# Mutating a minibinder against a Massilia DUF1795 domain-containing protein

Target, a DUF1795 domain-containing protein from Massilia: MSQYNLDEASFDLHPDLKDRTVNQFIINDNGPSDFSFVISRAENFAETTVDAFAEHLAGELRKALPKFELVNKRALLVDGSAAVELHYTWRNGDSEMHQRQVAVFVRAASEEGTKALLLTGTSHGAFKDEWNTAFETMLGSMRLHAPVPAAGQADQES

Starting minibinder, 83 residues: DEDEEEDDELALLFIANALLSAFPNPDSEGLEEALDALMKHLVDQAEDEEEYRRRRRIAKRRRKRIKAMLRAIYAQLRAQRRR

Computed backbone of the complex, before any changes:
Amino acid sequence: MSQYNLDEASFDLHPDLKDRTVNQFIINDNGPSDFSFVISRAENFAETTVDAFAEHLAGELRKALPKFELVNKRALLVDGSAAVELHYTWRNGDSEMHQRQVAVFVRAASEEGTKALLLTGTSHGAFKDEWNTAFETMLGSMRLHAPVPAAGQADQES
Amino acid sequence: DEDEEEDDELALLFIANALLSAFPNPDSEGLEEALDALMKHLVDQAEDEEEYRRRRRIAKRRRKRIKAMLRAIYAQLRAQRRR
Repeated sequence: MSQYNLDEASFDLHPDLKDRTVNQFIINDNGPSDFSFVISRAENFAETTVDAFAEHLAGELRKALPKFELVNKRALLVDGSAAVELHYTWRNGDSEMHQRQVAVFVRAASEEGTKALLLTGTSHGAFKDEWNTAFETMLGSMRLHAPVPAAGQADQES
Repeated sequence: DEDEEEDDELALLFIANALLSAFPNPDSEGLEEALDALMKHLVDQAEDEEEYRRRRRIAKRRRKRIKAMLRAIYAQLRAQRRR
């Protein structure tokens, strides 16, 4: 891996440097907002399927977040790579937090380890329809440099 | 006892990611309240005094680690926004 791309530039990234980038997309710099979208990276986890990864993380979130409720869990593909969405709510005092978090595998287990993108949409309060649509659109438009198909997974029409 | 003393880096990352998504700046209203709520949630599950003390230690350590992760991310994001 030698070339790294930003919106504004490309450069050769030295292979010994770890990429600790987080991408944050927000409507407001401060205060509650209708929607935010964050991209982060998880590496070197033990799970070899995205479902096992999502089960581990849902369990940890349930233990950590006050009044955690899992609204929905679904399997999906992001540019052909296996992914799982956790849609959950929790409470911060009087505020109800709503989050849709997609984990997508972008590197299978290897000598370099496992890697996943974490794609999180957040709303202070229920997601408005336009932001549910925006979230789906952003997921659907995502193109991965090296997609990792689900092991043994096939598209099922039946 | 090897259970609660282990660092689950992935769990901390998920919690930090959820908080970062909800609170875009280190001084965002509600961030400290949210950290307190998470720690209180962990402690409130205790059934006796010994468990309460153990969970309180765990909560303090987790709060410190999550804040350290968030501070690193906030510093990165602040540098990007100066452009």

The site on the target combined a strand surface (including S36, V38, S40, W90, Q99, L118 and T120) with a helical flank running from F53 to A64. Binder helix 1 lay against both. Helix 2 reached the target loop at L65 and P66, and helix 3 approached target V22 and Q24.

All structures and effects described here were computed, and none has been confirmed by experiment. Each variant was built on and compared with the parent sequence, meaning the best design up to that point.

## D8F, S21V and D27A

Binder D8 hydrogen-bonded to target H56 and lay near the like-charged E60. S21 rested against target T120 and bonded through backbone to S36, while D27 had no stable partner.

In this variant, predicted recognition of the target was far poorer than in the parent sequence. No reliable binding arrangement emerged, and the three mutations could not be judged separately.

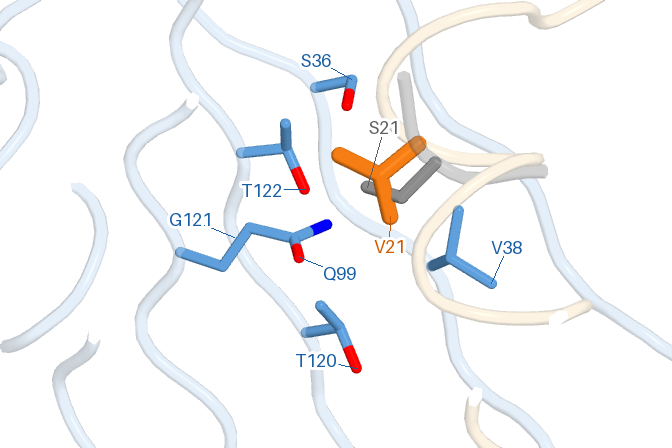
S21V laid onto the parent's pose near target S36, V38 and T120, with the old side chain gray, the new one orange and target residues blue. Dashes in these pictures mark polar contacts in a single prediction; only those that persist from model to model count as bonds in the text.

## L10V, N25T and A34F

The binder was altered at L10, which touched target F53 and H56, and at N25 and A34, which made backbone hydrogen bonds with target D29 and N92, respectively.

Its predicted grip was thereby greatly loosened. The complex was too uncertain to show which mutation was responsible.

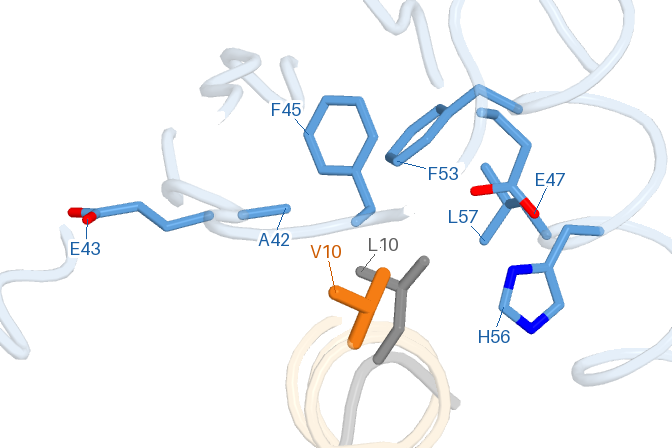
L10V beside target F45, F53 and H56.

## F14L

Binder F14 sat against the hydrophobic target residues F53, L57 and L118. With F14L, the binder was predicted to hold the target less firmly.

Leucine touched target L57, E60 and L61 but no longer reached F53 or L118, and binder N17 lost its hydrogen bond to target S40. The aromatic ring probably bridged the target's helix and strand surface better than the smaller leucine could.

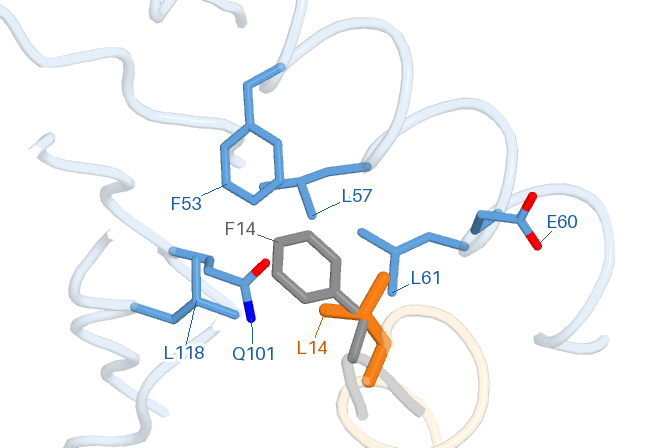
F14L among target F53, L57, L61 and L118.

## A18T

Binder A18 made only a backbone hydrogen bond with target Q99. With A18T in place, predicted binding was stronger than for the parent sequence.

Threonine kept that bond, added one to target Y88 and nestled against L65 and W90. Its methyl and hydroxyl groups seemed to suit a spot with both nonpolar and polar partners. A18T was carried forward.

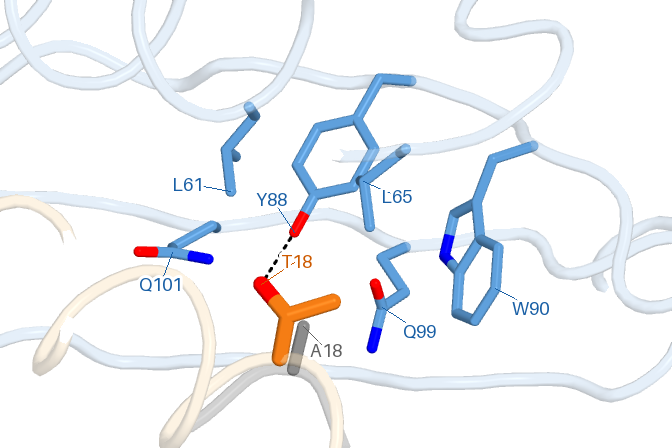
A18T near target L65, Y88, W90 and Q99.

## A11I, A22G and R62Q

Binder A11 touched target E60, which binder R62 only grazed, and A22 made a backbone hydrogen bond with target H124.

Against the parent sequence, this variant lost heavily on predicted affinity and could not be placed reliably on the target. Glycine may have destabilized the end of helix 1, or isoleucine may have crowded target E60, but neither was tested alone.

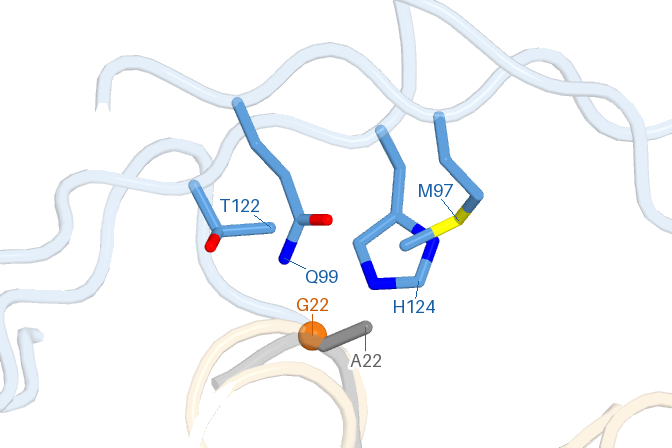
A22G near target M97, T122 and H124.

## L38V, R62E and R81I

Binder L38 lay against target L65, P66 and W90. R62 brushed target E60, and R81 hydrogen-bonded to target Q24.

The model suggested that these mutations left affinity far lower than before, with no dependable complex to inspect. A negative charge near target E60 and the removal of the arginine that bonded to Q24 were both plausible causes.

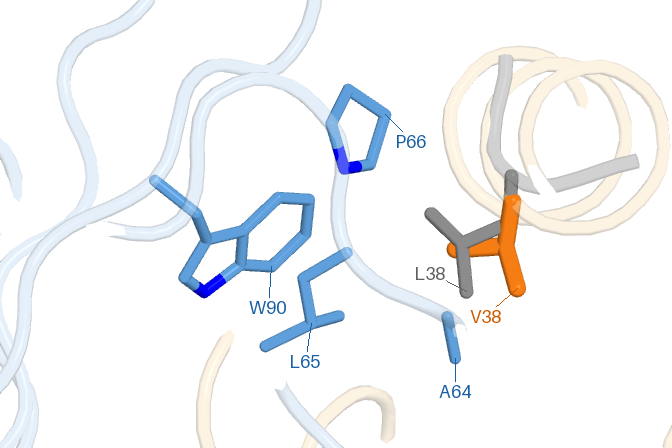
L38V beside target L65, P66 and W90.

## N25Y

Binder N25, in the loop after helix 1, hydrogen-bonded to the backbone of target D29. In the N25Y variant, predicted recognition was poorer than in the parent sequence.

Tyrosine still bonded to that backbone and also leaned against D29, so the contacts did not explain the decline.

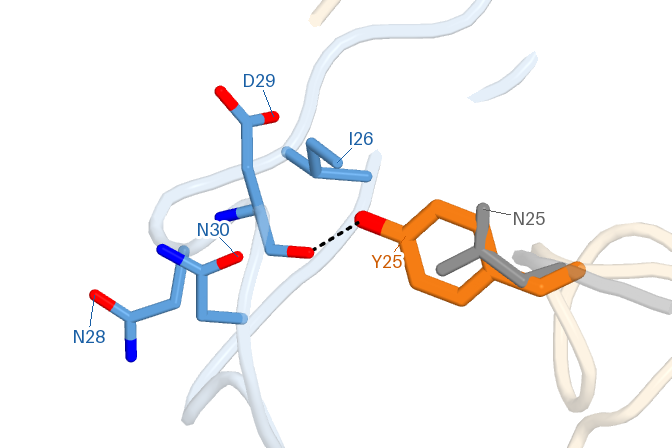
Y25 in place of N25, near target I26 and D29.

## F14D

The binder was altered at F14, whose ring in this parent touched target F53, H56, L57, E60 and L118. Its predicted grip was thereby loosened drastically.

No trustworthy pose remained. Aspartate would have placed a charge in a largely hydrophobic patch, next to the acidic E60, which probably made it much more costly than leucine.

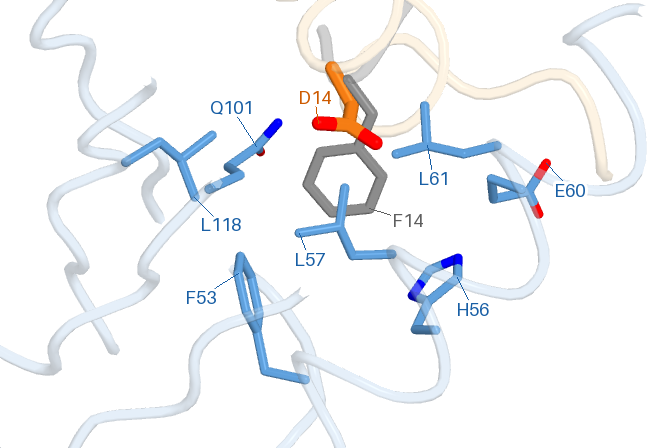
F14D laid onto the parent's pose among target F53, L57, E60 and L118.

## A11F, L13E, L38Q and Q45R

Binder A11 touched target E60, L13 touched A42, and L38 touched L65, P66 and W90. Binder Q45 hydrogen-bonded to the backbone of target K63.

With these mutations, the binder was predicted to hold the target much less firmly, and its position became uncertain. Added bulk at position 11 or charge at position 13 could have disturbed helix 1, though no single cause was isolated.

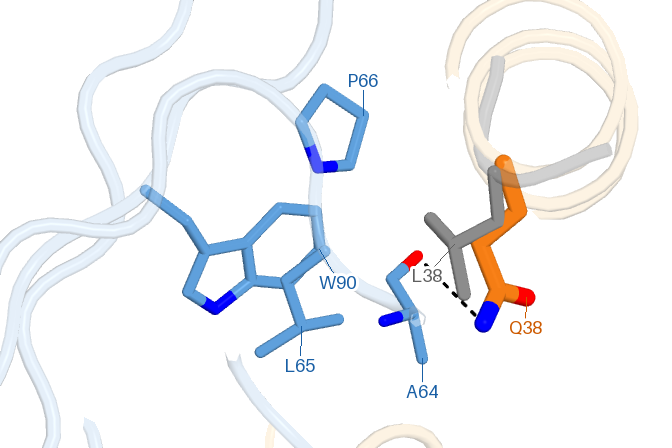
L38Q near target A64, L65, P66 and W90.

## L13F, G30E and E51Q

Binder L13 touched target A42, G30 made a backbone hydrogen bond with target N92, and E51 had no lasting contact. With the three mutations in place, predicted binding was stronger than for the parent sequence.

F13 spread across target S40, R41, A42 and L118, while E30 and Q51 had no stable partners. Elsewhere, binder L20 met target V38 and binder F23 met N92. The ring's wider coverage of the strands was a plausible contributor, although it was not tested alone. All three mutations were carried forward.

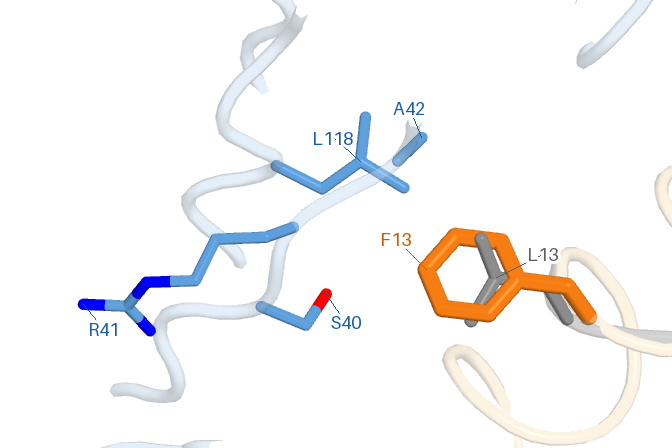
L13F against target S40, R41, A42 and L118.

## S21A, L38S, L42Y and E47K

Binder S21 touched target V38 and T120 and made backbone hydrogen bonds with S36 and T122. Binder L38 covered target L65, P66 and W90, while L42 and E47 had no steady partners.

Against the parent sequence, this variant won on predicted affinity. A21 kept the serine's contacts, S38 bonded to the backbone of target A64, Y42 met target K63, and K47 stayed unengaged. Binder N17 and T18 both gained hydrogen bonds to target Q101, and T18 shifted toward L61, giving up L65, W90 and its bond to Y88. The benefit may have come from this resettling, with no one mutation clearly responsible. All four were carried forward.

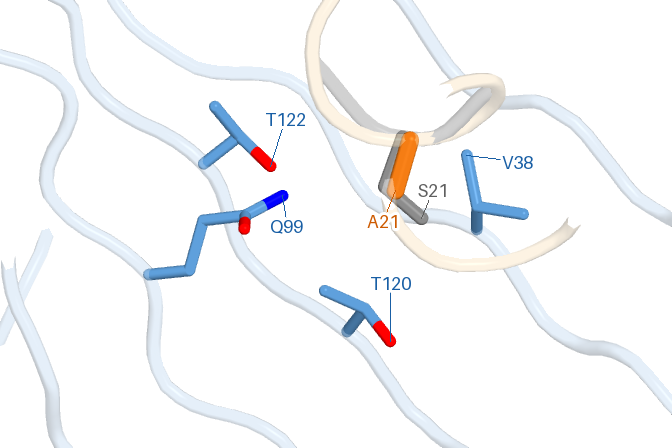
S21A beside target V38, T120 and T122.

## R62N

In the new parent sequence, binder R62 formed a salt bridge with target E60. The model suggested that R62N left affinity lower than before.

Asparagine made no stable contact, presumably because it was too short and uncharged to replace arginine. Binder A22, N25 and Y42 also lost contacts, which the new ones made by F23 and P24 apparently did not offset.

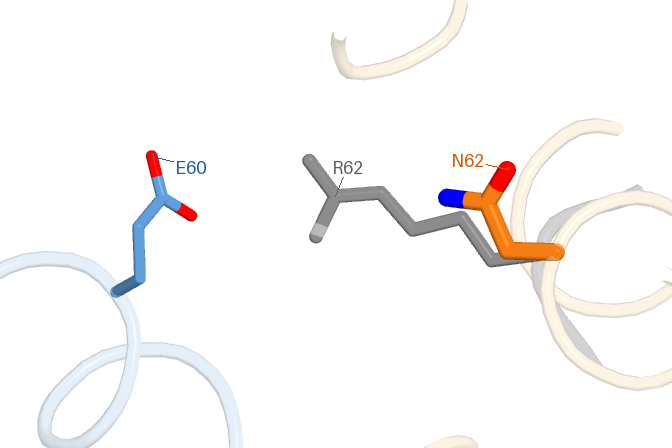
R62N and target E60.

## A21T

Binder A21 sat against target V38 and T120, with backbone hydrogen bonds to S36 and T122. In the A21T variant, predicted recognition was far poorer than in the parent sequence.

Threonine gained a hydrogen bond to target Q99, but the bond to S36 disappeared, and binder T18 lost its bonds to Q99 and Q101. A beta-branched side chain was probably too bulky where the helix ran close to the strands, consistent with the earlier variant containing S21V.

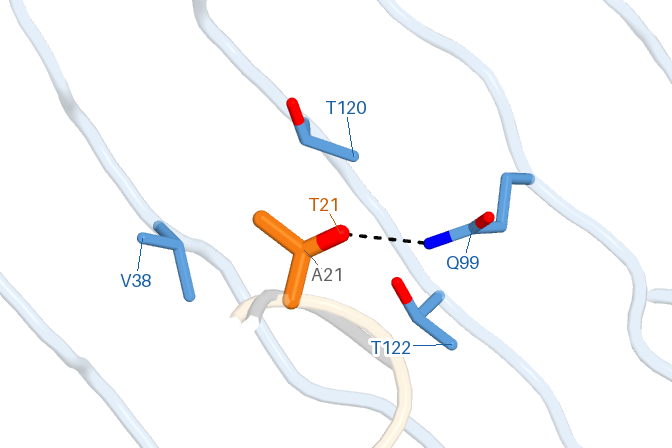
A21T near target V38, Q99, T120 and T122.

## D8T, F14A, N25T and A37G

The binder was altered at F14, in the patch around target F53, L57 and L118, and at N25, bonded to the backbone of target D29. The other two sites, D8 and A37, only skimmed target H56 and P66, respectively.

Its predicted grip was thereby loosened. A14 touched only target L61, T8 and T25 had no steady partners, and G37 stayed marginal. Binder N17 and T18 lost their bonds to target Q101. Removing the ring probably contributed, as in the single mutations at position 14.

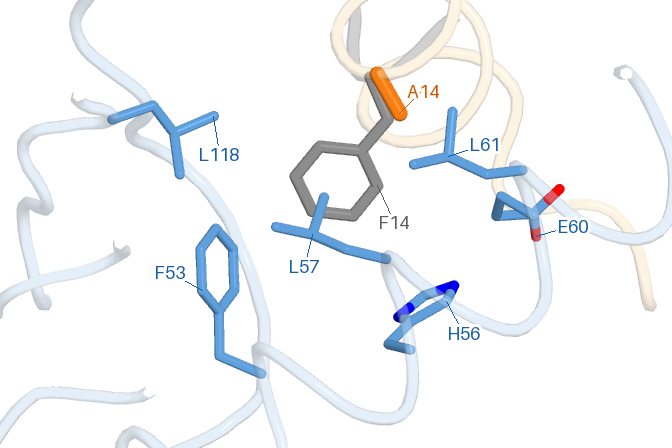
F14A among target F53, L57, L61 and L118.

## D8V, S38E and Q45E

Binder D8 grazed target H56, while S38 and Q45 hydrogen-bonded to the backbones of target A64 and K63, respectively. With these mutations, the binder was predicted to hold the target far less firmly.

V8 and E45 had no lasting contacts, E38 merely rested on A64, and binder Y42 left K63. Glutamate cannot normally donate a hydrogen bond to a backbone carbonyl, which may explain the lost bonds, although the mutations' effects were not separated.

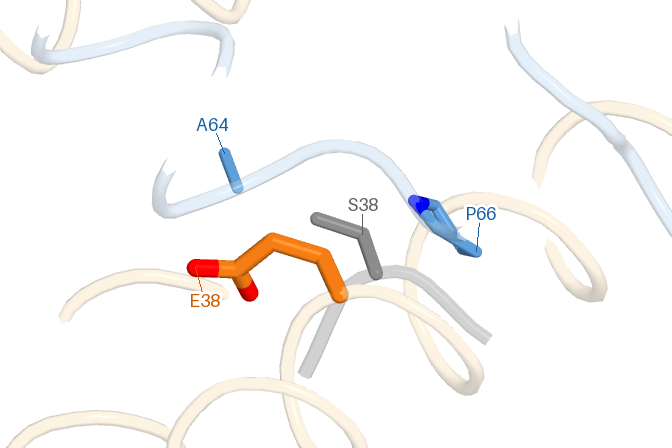
S38E beside target A64 and P66.

## L10V, F13L, N25G and A37L

Binder L10 touched target H56, and F13 covered target S40 to A42 and L118. N25 bonded to the backbone of target D29, and A37 brushed P66.

With these mutations in place, predicted binding was weaker than for the parent sequence. V10 added target F45 and L37 remained peripheral, but L13 and G25 had no stable partners. Binder N17 also lost its hydrogen bonds to target S40 and Q101. Together, these losses may have outweighed the added contacts.

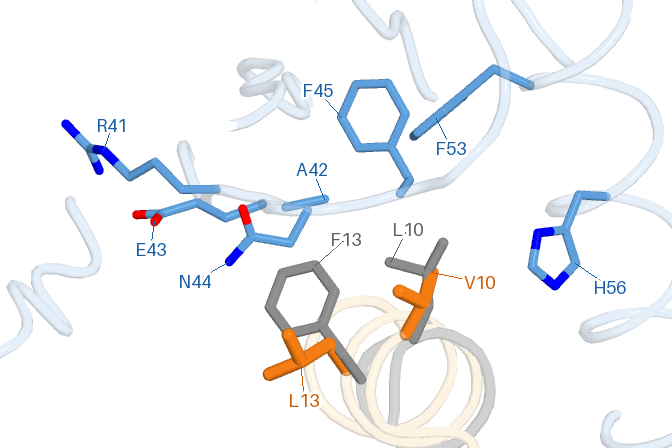
L10V and F13L near target A42, F45, F53 and H56.

## F13L, A21S, A37G and R71K

Binder F13 covered target S40 to A42 and L118, and A21 sat against target V38 and T120. A37 skimmed target P66, and R71 had no steady partner.

Against the parent sequence, this variant lost on predicted affinity. S21, G37 and K71 behaved much like the residues they replaced, whereas L13 kept only target A42. Reduced coverage at position 13 was the most visible explanation, though not an isolated one.

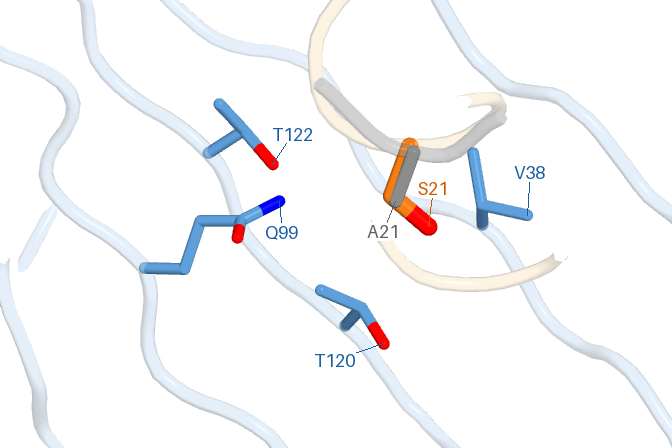
A21S beside target V38, T120 and T122.

## What the predictions favor for this target

The best design carried L13F, A18T, S21A, G30E, L38S, L42Y, E47K and E51Q. It was predicted to bind far better than the starting design, with a confidently modelled interface.

Final sequence: DEDEEEDDELALFFIANTLLAAFPNPDSEELEEALDASMKHYVDQAKDEEQYRRRRRIAKRRRKRIKAMLRAIYAQLRAQRRR

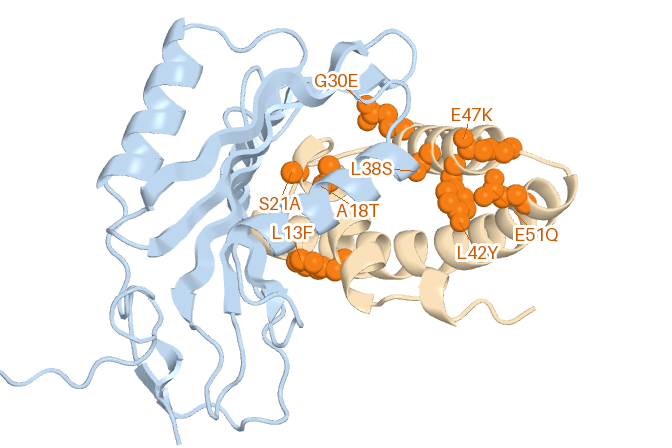
The final complex, with the target pale blue, the binder pale orange and side chains that differ from the start as orange spheres.

The predictions favored an interface carried by binder helix 1. Position 14 called for phenylalanine against target F53, L57 and L118, and position 18 for threonine near target Y88, Q99 and Q101. Position 21 needed a small, unbranched residue against target V38 and T120. Phenylalanine at position 13 was also favored, though only in combined mutations, and binder N17 supplied hydrogen bonds to target S40 and Q101.

Around this core, the models favored a long, positive side chain at binder position 62 to pair with target E60, and asparagine over tyrosine at position 25. Less direct evidence supported neutral hydrogen-bond donors at positions 38 and 45, facing the backbone of target A64 and K63.

The clearest things to avoid were a smaller or acidic residue at position 14, beta-branching at position 21 and loss of the arginine at position 62. Bulky residues at position 11 and glutamate at positions 13, 38 or 45 appeared only in combinations predicted to bind poorly, so they warranted caution without being individually ruled out.